Side-chain changes in a minibinder against an Emilbogenvirinae tail assembly chaperone

The starting design was a 91-residue minibinder that lay with its third and fourth helices against a mostly helical surface of a tail assembly chaperone from Emilbogenvirinae. The target sequence may represent just one domain of that protein.

Target: MGTSFESLVSRAQKRNKGKNRKPFVLEIQDDDPITIAYPDAVKSMEYEAATTVREQIRILAGADYPRLMDLFRGEDISVVQILLTEMWDQWNDDSHDVPGGKEV

Starting binder: SKEEILKQGAIALDGLAKELEAAGAEEGIKMYEEVMKEAGGDPEKQLALSVKLLRVVNNKVLKKVSPEAKKKIKEARDKVLLQNLKLLFSN

A model of the two together, with the target as the first chain:
């Protein structure tokens, strides 16, 4: 008797409880926001296989990738750096979920 | 210039390695060594392959180190990322 798929899902959910896996929302003045969902397992594997940061952004942004690239047009490359690090820190850093991190 | 990007990238990677060593981040140190070995001493390859190191830092290292070390490692990570992005878009 093997391990059930549903059991794997349940155990993963318990392990990830408390992590900030909500979509990353990029607010844009006078336009619809860009919402980047936390990647599911398949998208995560594609992201891990990506050999460049550009491809990583494309995989994460999906259909919004062209609009995101248009936003970066004319901006310093550090804007891309900041976006990436904000997403990374939201999804991989439990401190964003700690109440003390929001006292200000 | 590309030369300046590679110079700053090498400095940033050394800084990240030092912060990983100071924090005792064994998984990060291992990945750093693998990146340097795979690059064969080529600064351009070192910086290009650094994406592998940044992934390990994000996925494994930051959650296992002290808050003080996390801040320092994030700062070093960000410097490496900046030069990696500059290299990627310099072509």
């Amino acid at each position: 008797m093997g391990t059930s798929f549903e059991s794997l899902v349940s155990r993963a959910q318990k392990r990830n409880k408390g992590k900030n896996r909500k979509p990353f929302v990029l607010e844009i003045q006078d336009d619809d926001p860009i919402t980047i969902a936390y990647p599911d397992a398949v998208k995560s594997m594609e992201y891990e296989a990506a050999t460049t940061v550009r491809e990583q952004i494309r995989i994460l942004a999906g259909a919004d990738y062209p609009r995101l690239m248009d936003l970066f047009r004319g901006e310093d490359i550090s804007v891309v750096q900041i976006l990436l690090t904000e997403m990374w820190d939201q999804w991989n850093d439990d401190s964003h979920d700690v109440p003390g991190g929001k006292e200000v | 210039s590309k030369e300046e990007i590679l110079k700053q990238g090498a400095i940033a990677l050394d800084g990240l390695a030092k912060e990983l060593e100071a924090a005792g981040a064994e998984e990060g140190i291992k990945m750093y060594e693998e990146v340097m070995k795979e690059a064969g001493g080529d600064p351009e390859k070192q910086l290009a392959l650094s994406v592998k190191l940044l992934r390990v830092v994000n996925n494994k290292v930051l959650k296992k180190v002290s808050p003080e070390a996390k801040k320092k490692i994030k700062e070093a990570r960000d410097k490496v990322l900046l030069q990696n992005l500059k290299l990627l878009f310099s072509n």

On helix 4, binder Leu81 and Leu85 between them covered target Val53, Ile77, Val80, Gln81, Leu84 and Trp88. At one end of that patch, binder Lys70, Lys74 and Arg77 formed salt bridges with the acidic target pair Asp89 and Asp93. At the other, binder Leu88 and Phe89 met target Arg54. Helix 3 placed Val51 against target Val53, Arg55 against target Tyr47 and Glu48, and Asn58 against target Trp88.

All structures and binding effects here were computed, not measured, and may be mistaken. Each design was made from the best one so far, called the reference, and compared with it.

K70R/K86L was predicted to impair binding. Both sites were on helix 4, where Lys70 had paired with target Asp93 and Lys86 had leaned on target Ile77. Arginine preserved the first charge and leucine removed the second, but the complex could not be modelled reliably, so neither effect could be traced.

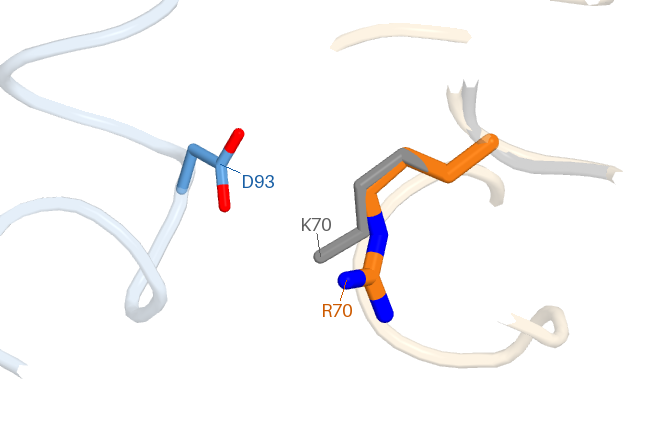
K70R near target Asp93, overlaid on the earlier pose, with the old side chain gray, the new one orange and target residues blue. Only one of the repeated predictions is pictured each time, with dashes for its possible hydrogen bonds; the discussion ignores those that don't recur across predictions.

With N59H on helix 3, the modelled interaction got weaker. Binder Asn59 had only grazed target Asn92, and the histidine design had no dependable placement. So faint a contact did not explain the loss.

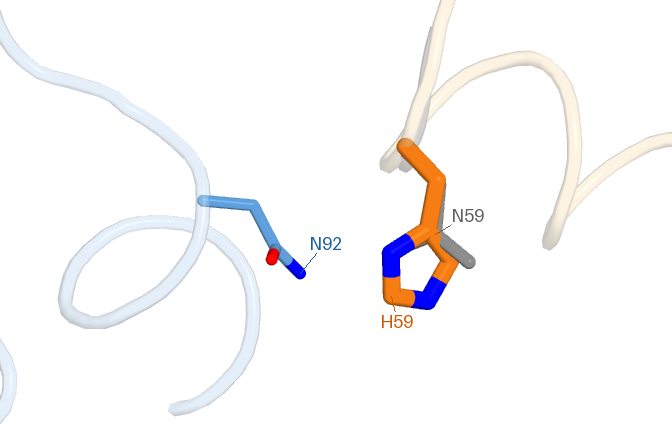
N59H beside target Asn92, overlaid on the earlier pose.

K74V/K86P was disfavored by the calculation. Valine could not reproduce the salt bridges from binder Lys74 to target Asp89 and Asp93, and proline, replacing the lysine beside target Ile77, tends to disrupt helices. Either might have contributed, but the binding arrangement was too uncertain to tell.

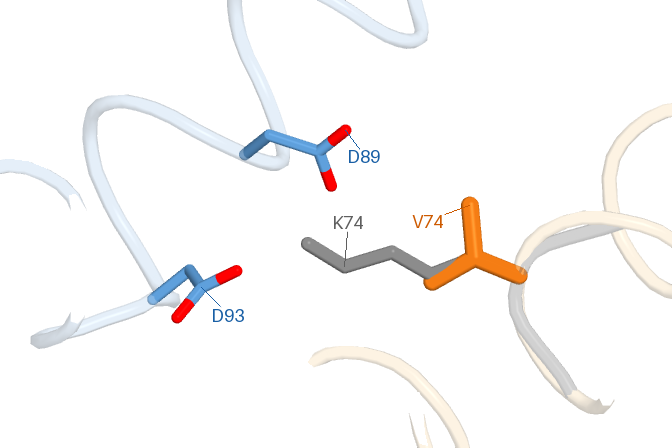
K74V with target Asp89 and Asp93, overlaid on the earlier pose.

N58Y/L81G was expected to reduce affinity. It put a bulky ring where binder Asn58 had met target Trp88, and removed the binder leucine that had covered target Gln81, Leu84 and Trp88. Glycine offers no side chain for packing and can loosen a helix, though no trustworthy pose emerged to test that explanation. The starting design remained the reference.

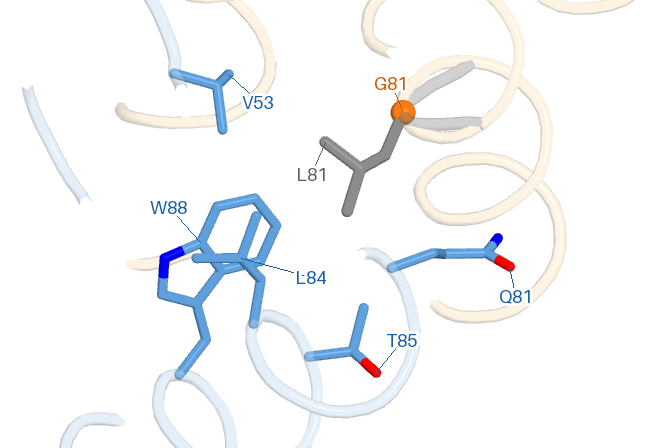
L81G facing target Gln81, Leu84 and Trp88, overlaid on the earlier pose.

A17K/V51I was predicted to improve binding and became the reference. On helix 3, Val51 had packed only against target Val53, while isoleucine, one carbon larger, also reached target Thr51, Thr52 and Gln56. Binder position 17, on helix 1, made no consistent target contact as either residue. Fuller packing was a plausible cause, but the two substitutions were not tested separately.

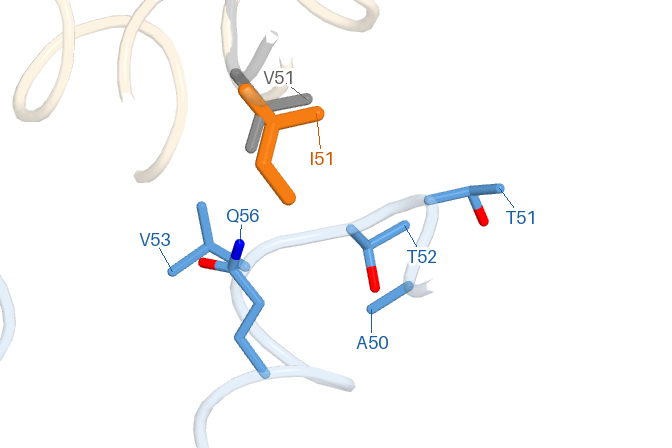
V51I among target Thr51, Thr52, Val53 and Gln56.

L88D was expected to enhance affinity greatly, and it was carried forward. Near the end of helix 4, leucine had rested against target Thr52, Val53 and Arg54. Aspartate instead formed a salt bridge with target Arg54 and hydrogen bonds to it, including one to its backbone. That arginine lies at the start of a target helix, where backbone NH groups often lack partners, so a short carboxylate probably satisfied polar groups that leucine could only cover.

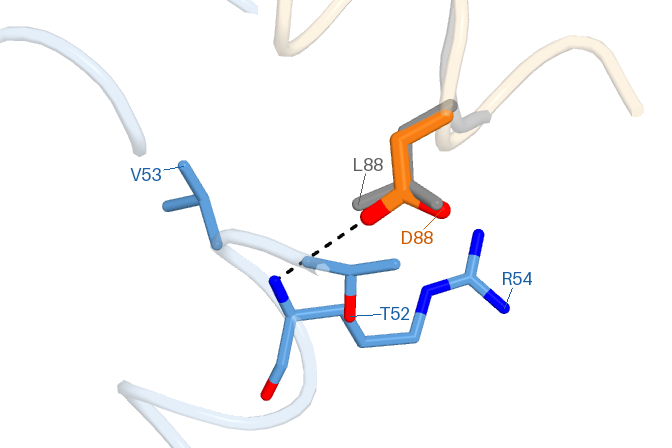
L88D next to target Thr52, Val53 and Arg54.

Predicted binding was reduced by R77F. Binder Arg77 had both lain against target Trp88 and paired with target Asp89, and phenylalanine kept only the tryptophan contact. Binder Leu54, Lys74 and Asp78 also lost some packing, although Asp88 gained a contact with target Thr52. The site appeared to need charge as well as bulk.

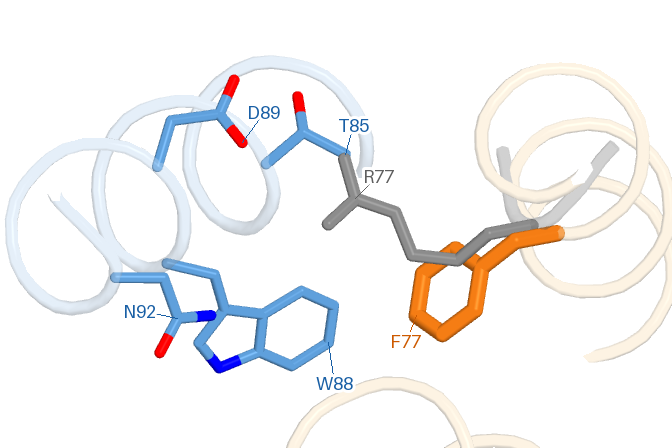
R77F beside target Trp88 and Asp89.

R55G/R77K was predicted to impair binding. In the reference, binder Arg55 packed against target Tyr47 and Glu48, formed a salt bridge with the latter, and hydrogen-bonded to the backbone of target Glu48 and Ala50. Glycine hardly touched that region. Lys77, despite its charge, lost the arginine's contacts with target Trp88 and Asp89. The binder shifted, bringing its Asn58 and Asn59 onto target Tyr47 and taking its Leu81 off target Val53 and Trp88. The share of each substitution was unclear.

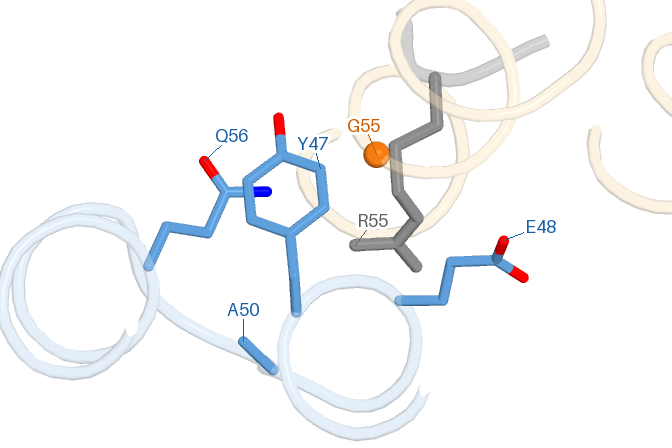
R55G with target Tyr47, Glu48, Ala50 and Gln56.

For L81K/D88E, the modelled interaction got much weaker. Lysine brought a charge to the largely nonpolar site where binder Leu81 had touched target Val53, Gln81, Leu84 and Trp88. Glutamate lengthened the side chain that had bonded to target Arg54, possibly spoiling its geometry. With no credible pose for the complex, both explanations stayed tentative.

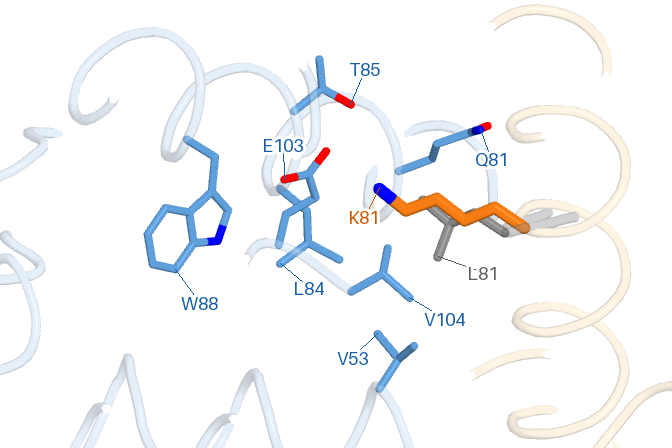
L81K facing target Val53, Gln81, Leu84 and Trp88.

A48K/N58D, both on helix 3, was strongly disfavored by the calculation. Binder position 48 merely brushed target Thr51 before and after. Asp58 lost the asparagine's steady contact with target Trp88, as did binder Leu54 and Arg77, and binder Lys74 lost packing against target Asp89. A carboxylate may have been unwelcome by the tryptophan and its acidic neighbors, though a role for Lys48 could not be excluded.

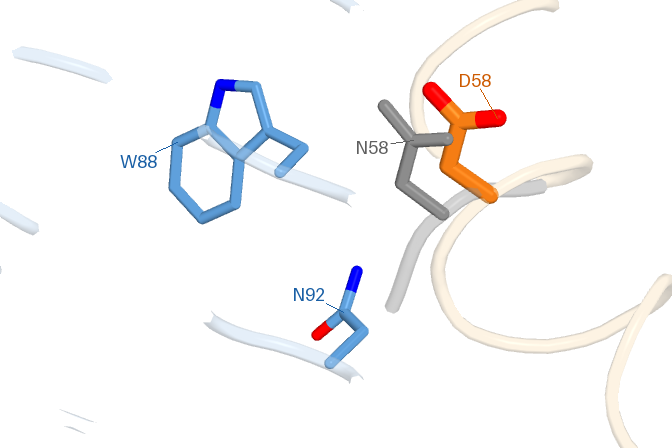
N58D near target Trp88 and Asn92.

R55K left predicted binding essentially unchanged, and the reference was retained. Lysine kept the hydrogen bonds to the backbone of target Glu48 and Ala50 and still packed against Glu48, but lost the salt bridge and the contact with target Tyr47. Those two interactions therefore seemed dispensable here.

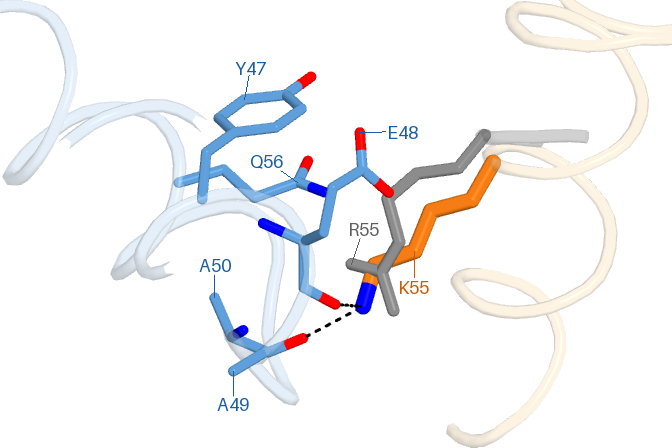
R55K with target Tyr47, Glu48 and Ala50.

R55L/N84L was favored by the calculation and became the reference. Binder Leu55 packed against target Tyr47 and Glu48 without any of the arginine's polar bonds. On helix 4, binder Leu84 settled against target Val53, which asparagine had scarcely reached. Binder Phe89 gained contact with target Met69, and binder Asp88 added packing on target Thr52 and a hydrogen bond to the backbone of Val53, while giving up its salt bridge to Arg54. Binder Leu54 and Lys74 lost some packing. Extra nonpolar contact may have outweighed the losses, but neither leucine could be credited alone.

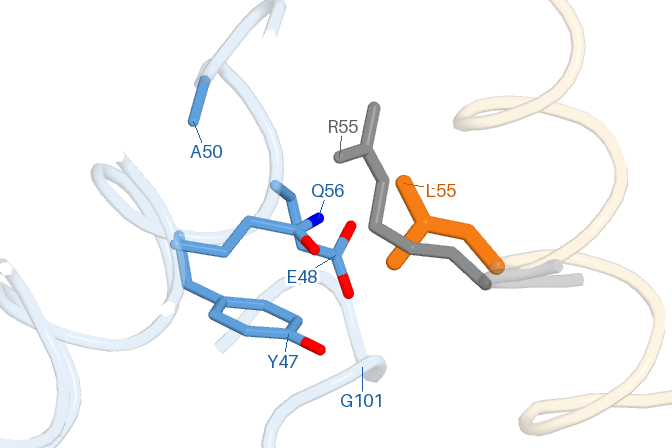
R55L against target Tyr47 and Glu48.

I51F/N58S was expected to reduce affinity sharply. Binder Phe51 kept target Val53 and Gln56 but lost Thr52, while Ser58 still touched target Trp88. Binder Leu54 and Leu55 gained contact with that tryptophan, and Asn59 bonded to target Asn92. However, binder Leu55 left target Glu48 and binder Leu81 left target Val53. The larger ring, the smaller serine or both may have unsettled the fit.

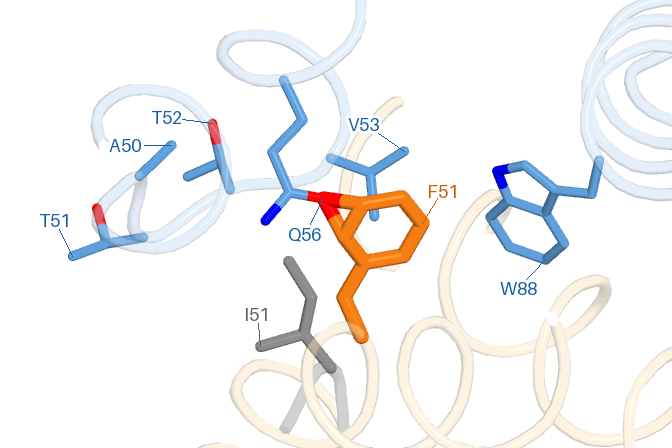
I51F among target Thr52, Val53, Gln56 and Trp88.

K70R, now on its own, made no appreciable difference to predicted binding and was not kept. The arginine had no persistent target contact, so the bridge from binder Lys70 to target Asp93 was gone. That peripheral pair apparently contributed little to this reference.

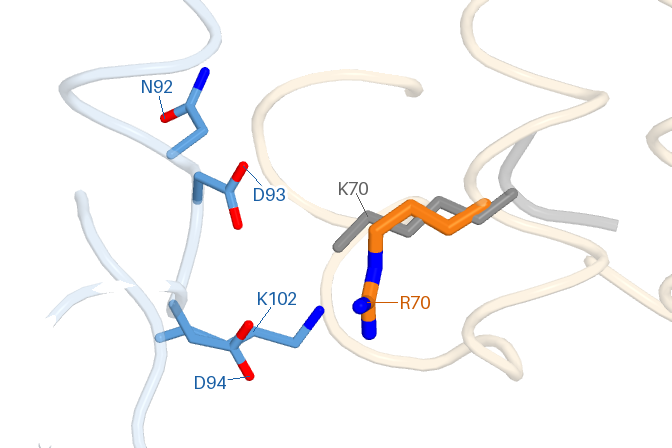
K70R near target Asn92 and Asp93.

I51Q was predicted to impair binding. Binder Gln51 made hydrogen bonds to the backbone of target Ala50, Thr52 and Val53 and packed against target Thr51, Thr52 and Gln56, but lacked isoleucine's packing on Val53. Burying an amide costs it its bonds to water, and the new bonds probably did not repay both that and the lost nonpolar contact.

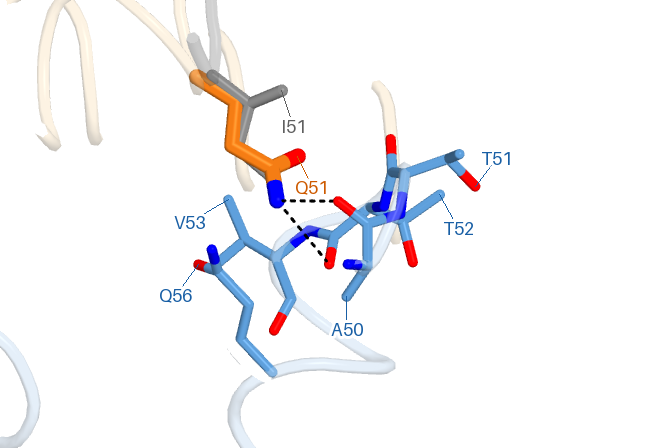
I51Q beside target Ala50, Thr51, Thr52, Val53 and Gln56.

With L85I, the modelled interaction stayed about as strong, and the reference stood. Both isomers packed against target Val53, Ile77, Val80 and Gln81. Binder Leu54 regained target Trp88, while binder Leu81 lost target Val53 and binder Phe89 lost target Met69. This central site seemed to tolerate either branching pattern.

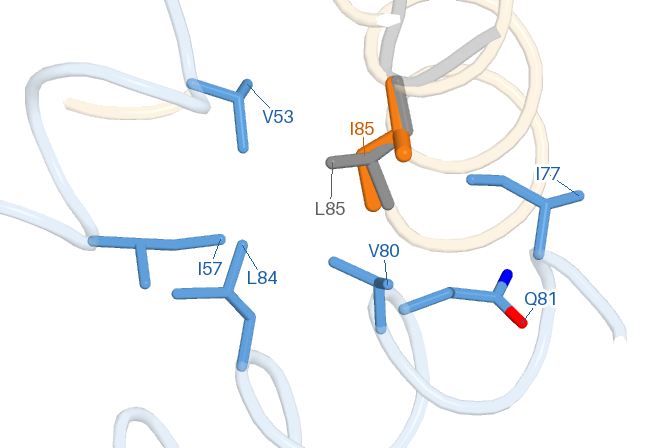
L85I against target Val53, Ile77, Val80 and Gln81.

Predicted binding was greatly reduced by I51L/N58Y. Binder Leu51 touched the same target residues as isoleucine, and Tyr58 still met target Trp88. Elsewhere, binder Leu81 lost target Val53 and binder Phe89 lost target Met69, but L85I had shed those same contacts without a penalty. The contacts did not account for this result.

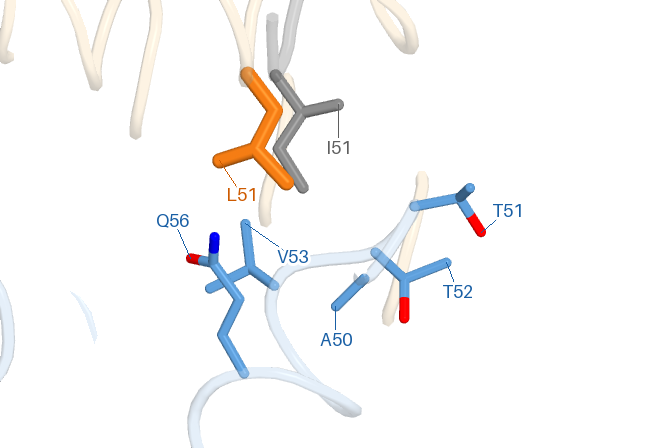
I51L with target Thr52, Val53 and Gln56.

I51M/L62F was disfavored by the calculation. Binder Met51 kept target Thr52, Val53 and Gln56 and added Thr51, while binder position 62, also on helix 3, had no lasting target contact either way. Methionine's flexibility or an effect of phenylalanine on the binder's own packing might have mattered, but the contacts offered no clear reason.

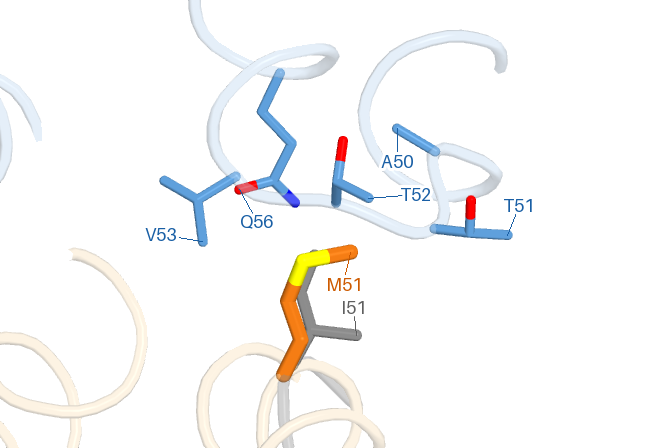
I51M among target Thr51, Thr52, Val53 and Gln56.

The best design overall carried A17K/V51I/R55L/N84L/L88D. It was predicted to bind far better than the start, and its interface was modelled with confidence.

Final binder: SKEEILKQGAIALDGLKKELEAAGAEEGIKMYEEVMKEAGGDPEKQLALSIKLLLVVNNKVLKKVSPEAKKKIKEARDKVLLQLLKLDFSN

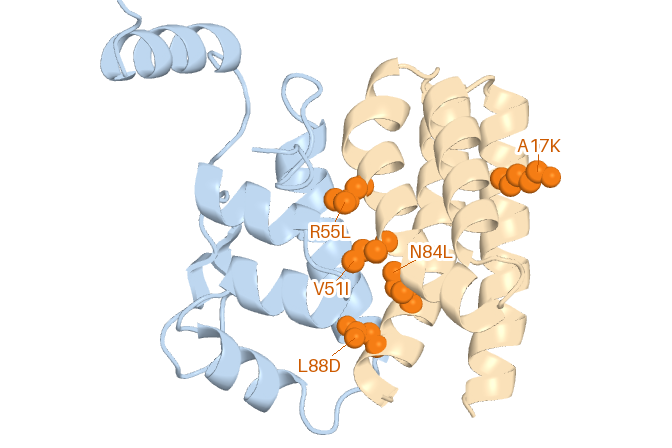
The final complex, with the target pale blue, the binder pale orange and the side chains that differ from the start as orange spheres.

Taken together, the predictions favored an aliphatic cluster around target Val53, built from binder Ile51, Leu81, Leu84 and Leu85, with isoleucine about equally good at 85. Leu55 covered target Tyr47 and Glu48, and Phe89 lay against target Arg54, Ile57, Met69 and Ile77. The clearest single preference was aspartate at binder position 88, whose hydrogen bonding to the target backbone persisted after its salt bridge had gone. Around target Trp88 and Asp89, the calculations favored keeping binder Arg77 and Asn58, although Asn58 was only ever replaced alongside another residue. Binder Lys74 bridged the target's acidic pair in the final model, while the salt bridges from binder positions 55 and 70 looked optional.

The predictions argued most directly against glutamine at binder position 51, phenylalanine at 77 and, in the starting design, histidine at 59. On the weaker evidence of paired substitutions, they also discouraged phenylalanine, leucine or methionine at 51, glycine at 55, tyrosine, aspartate or serine at 58, valine at 74, lysine at 77, glycine or lysine at 81, leucine or proline at 86, and glutamate at 88.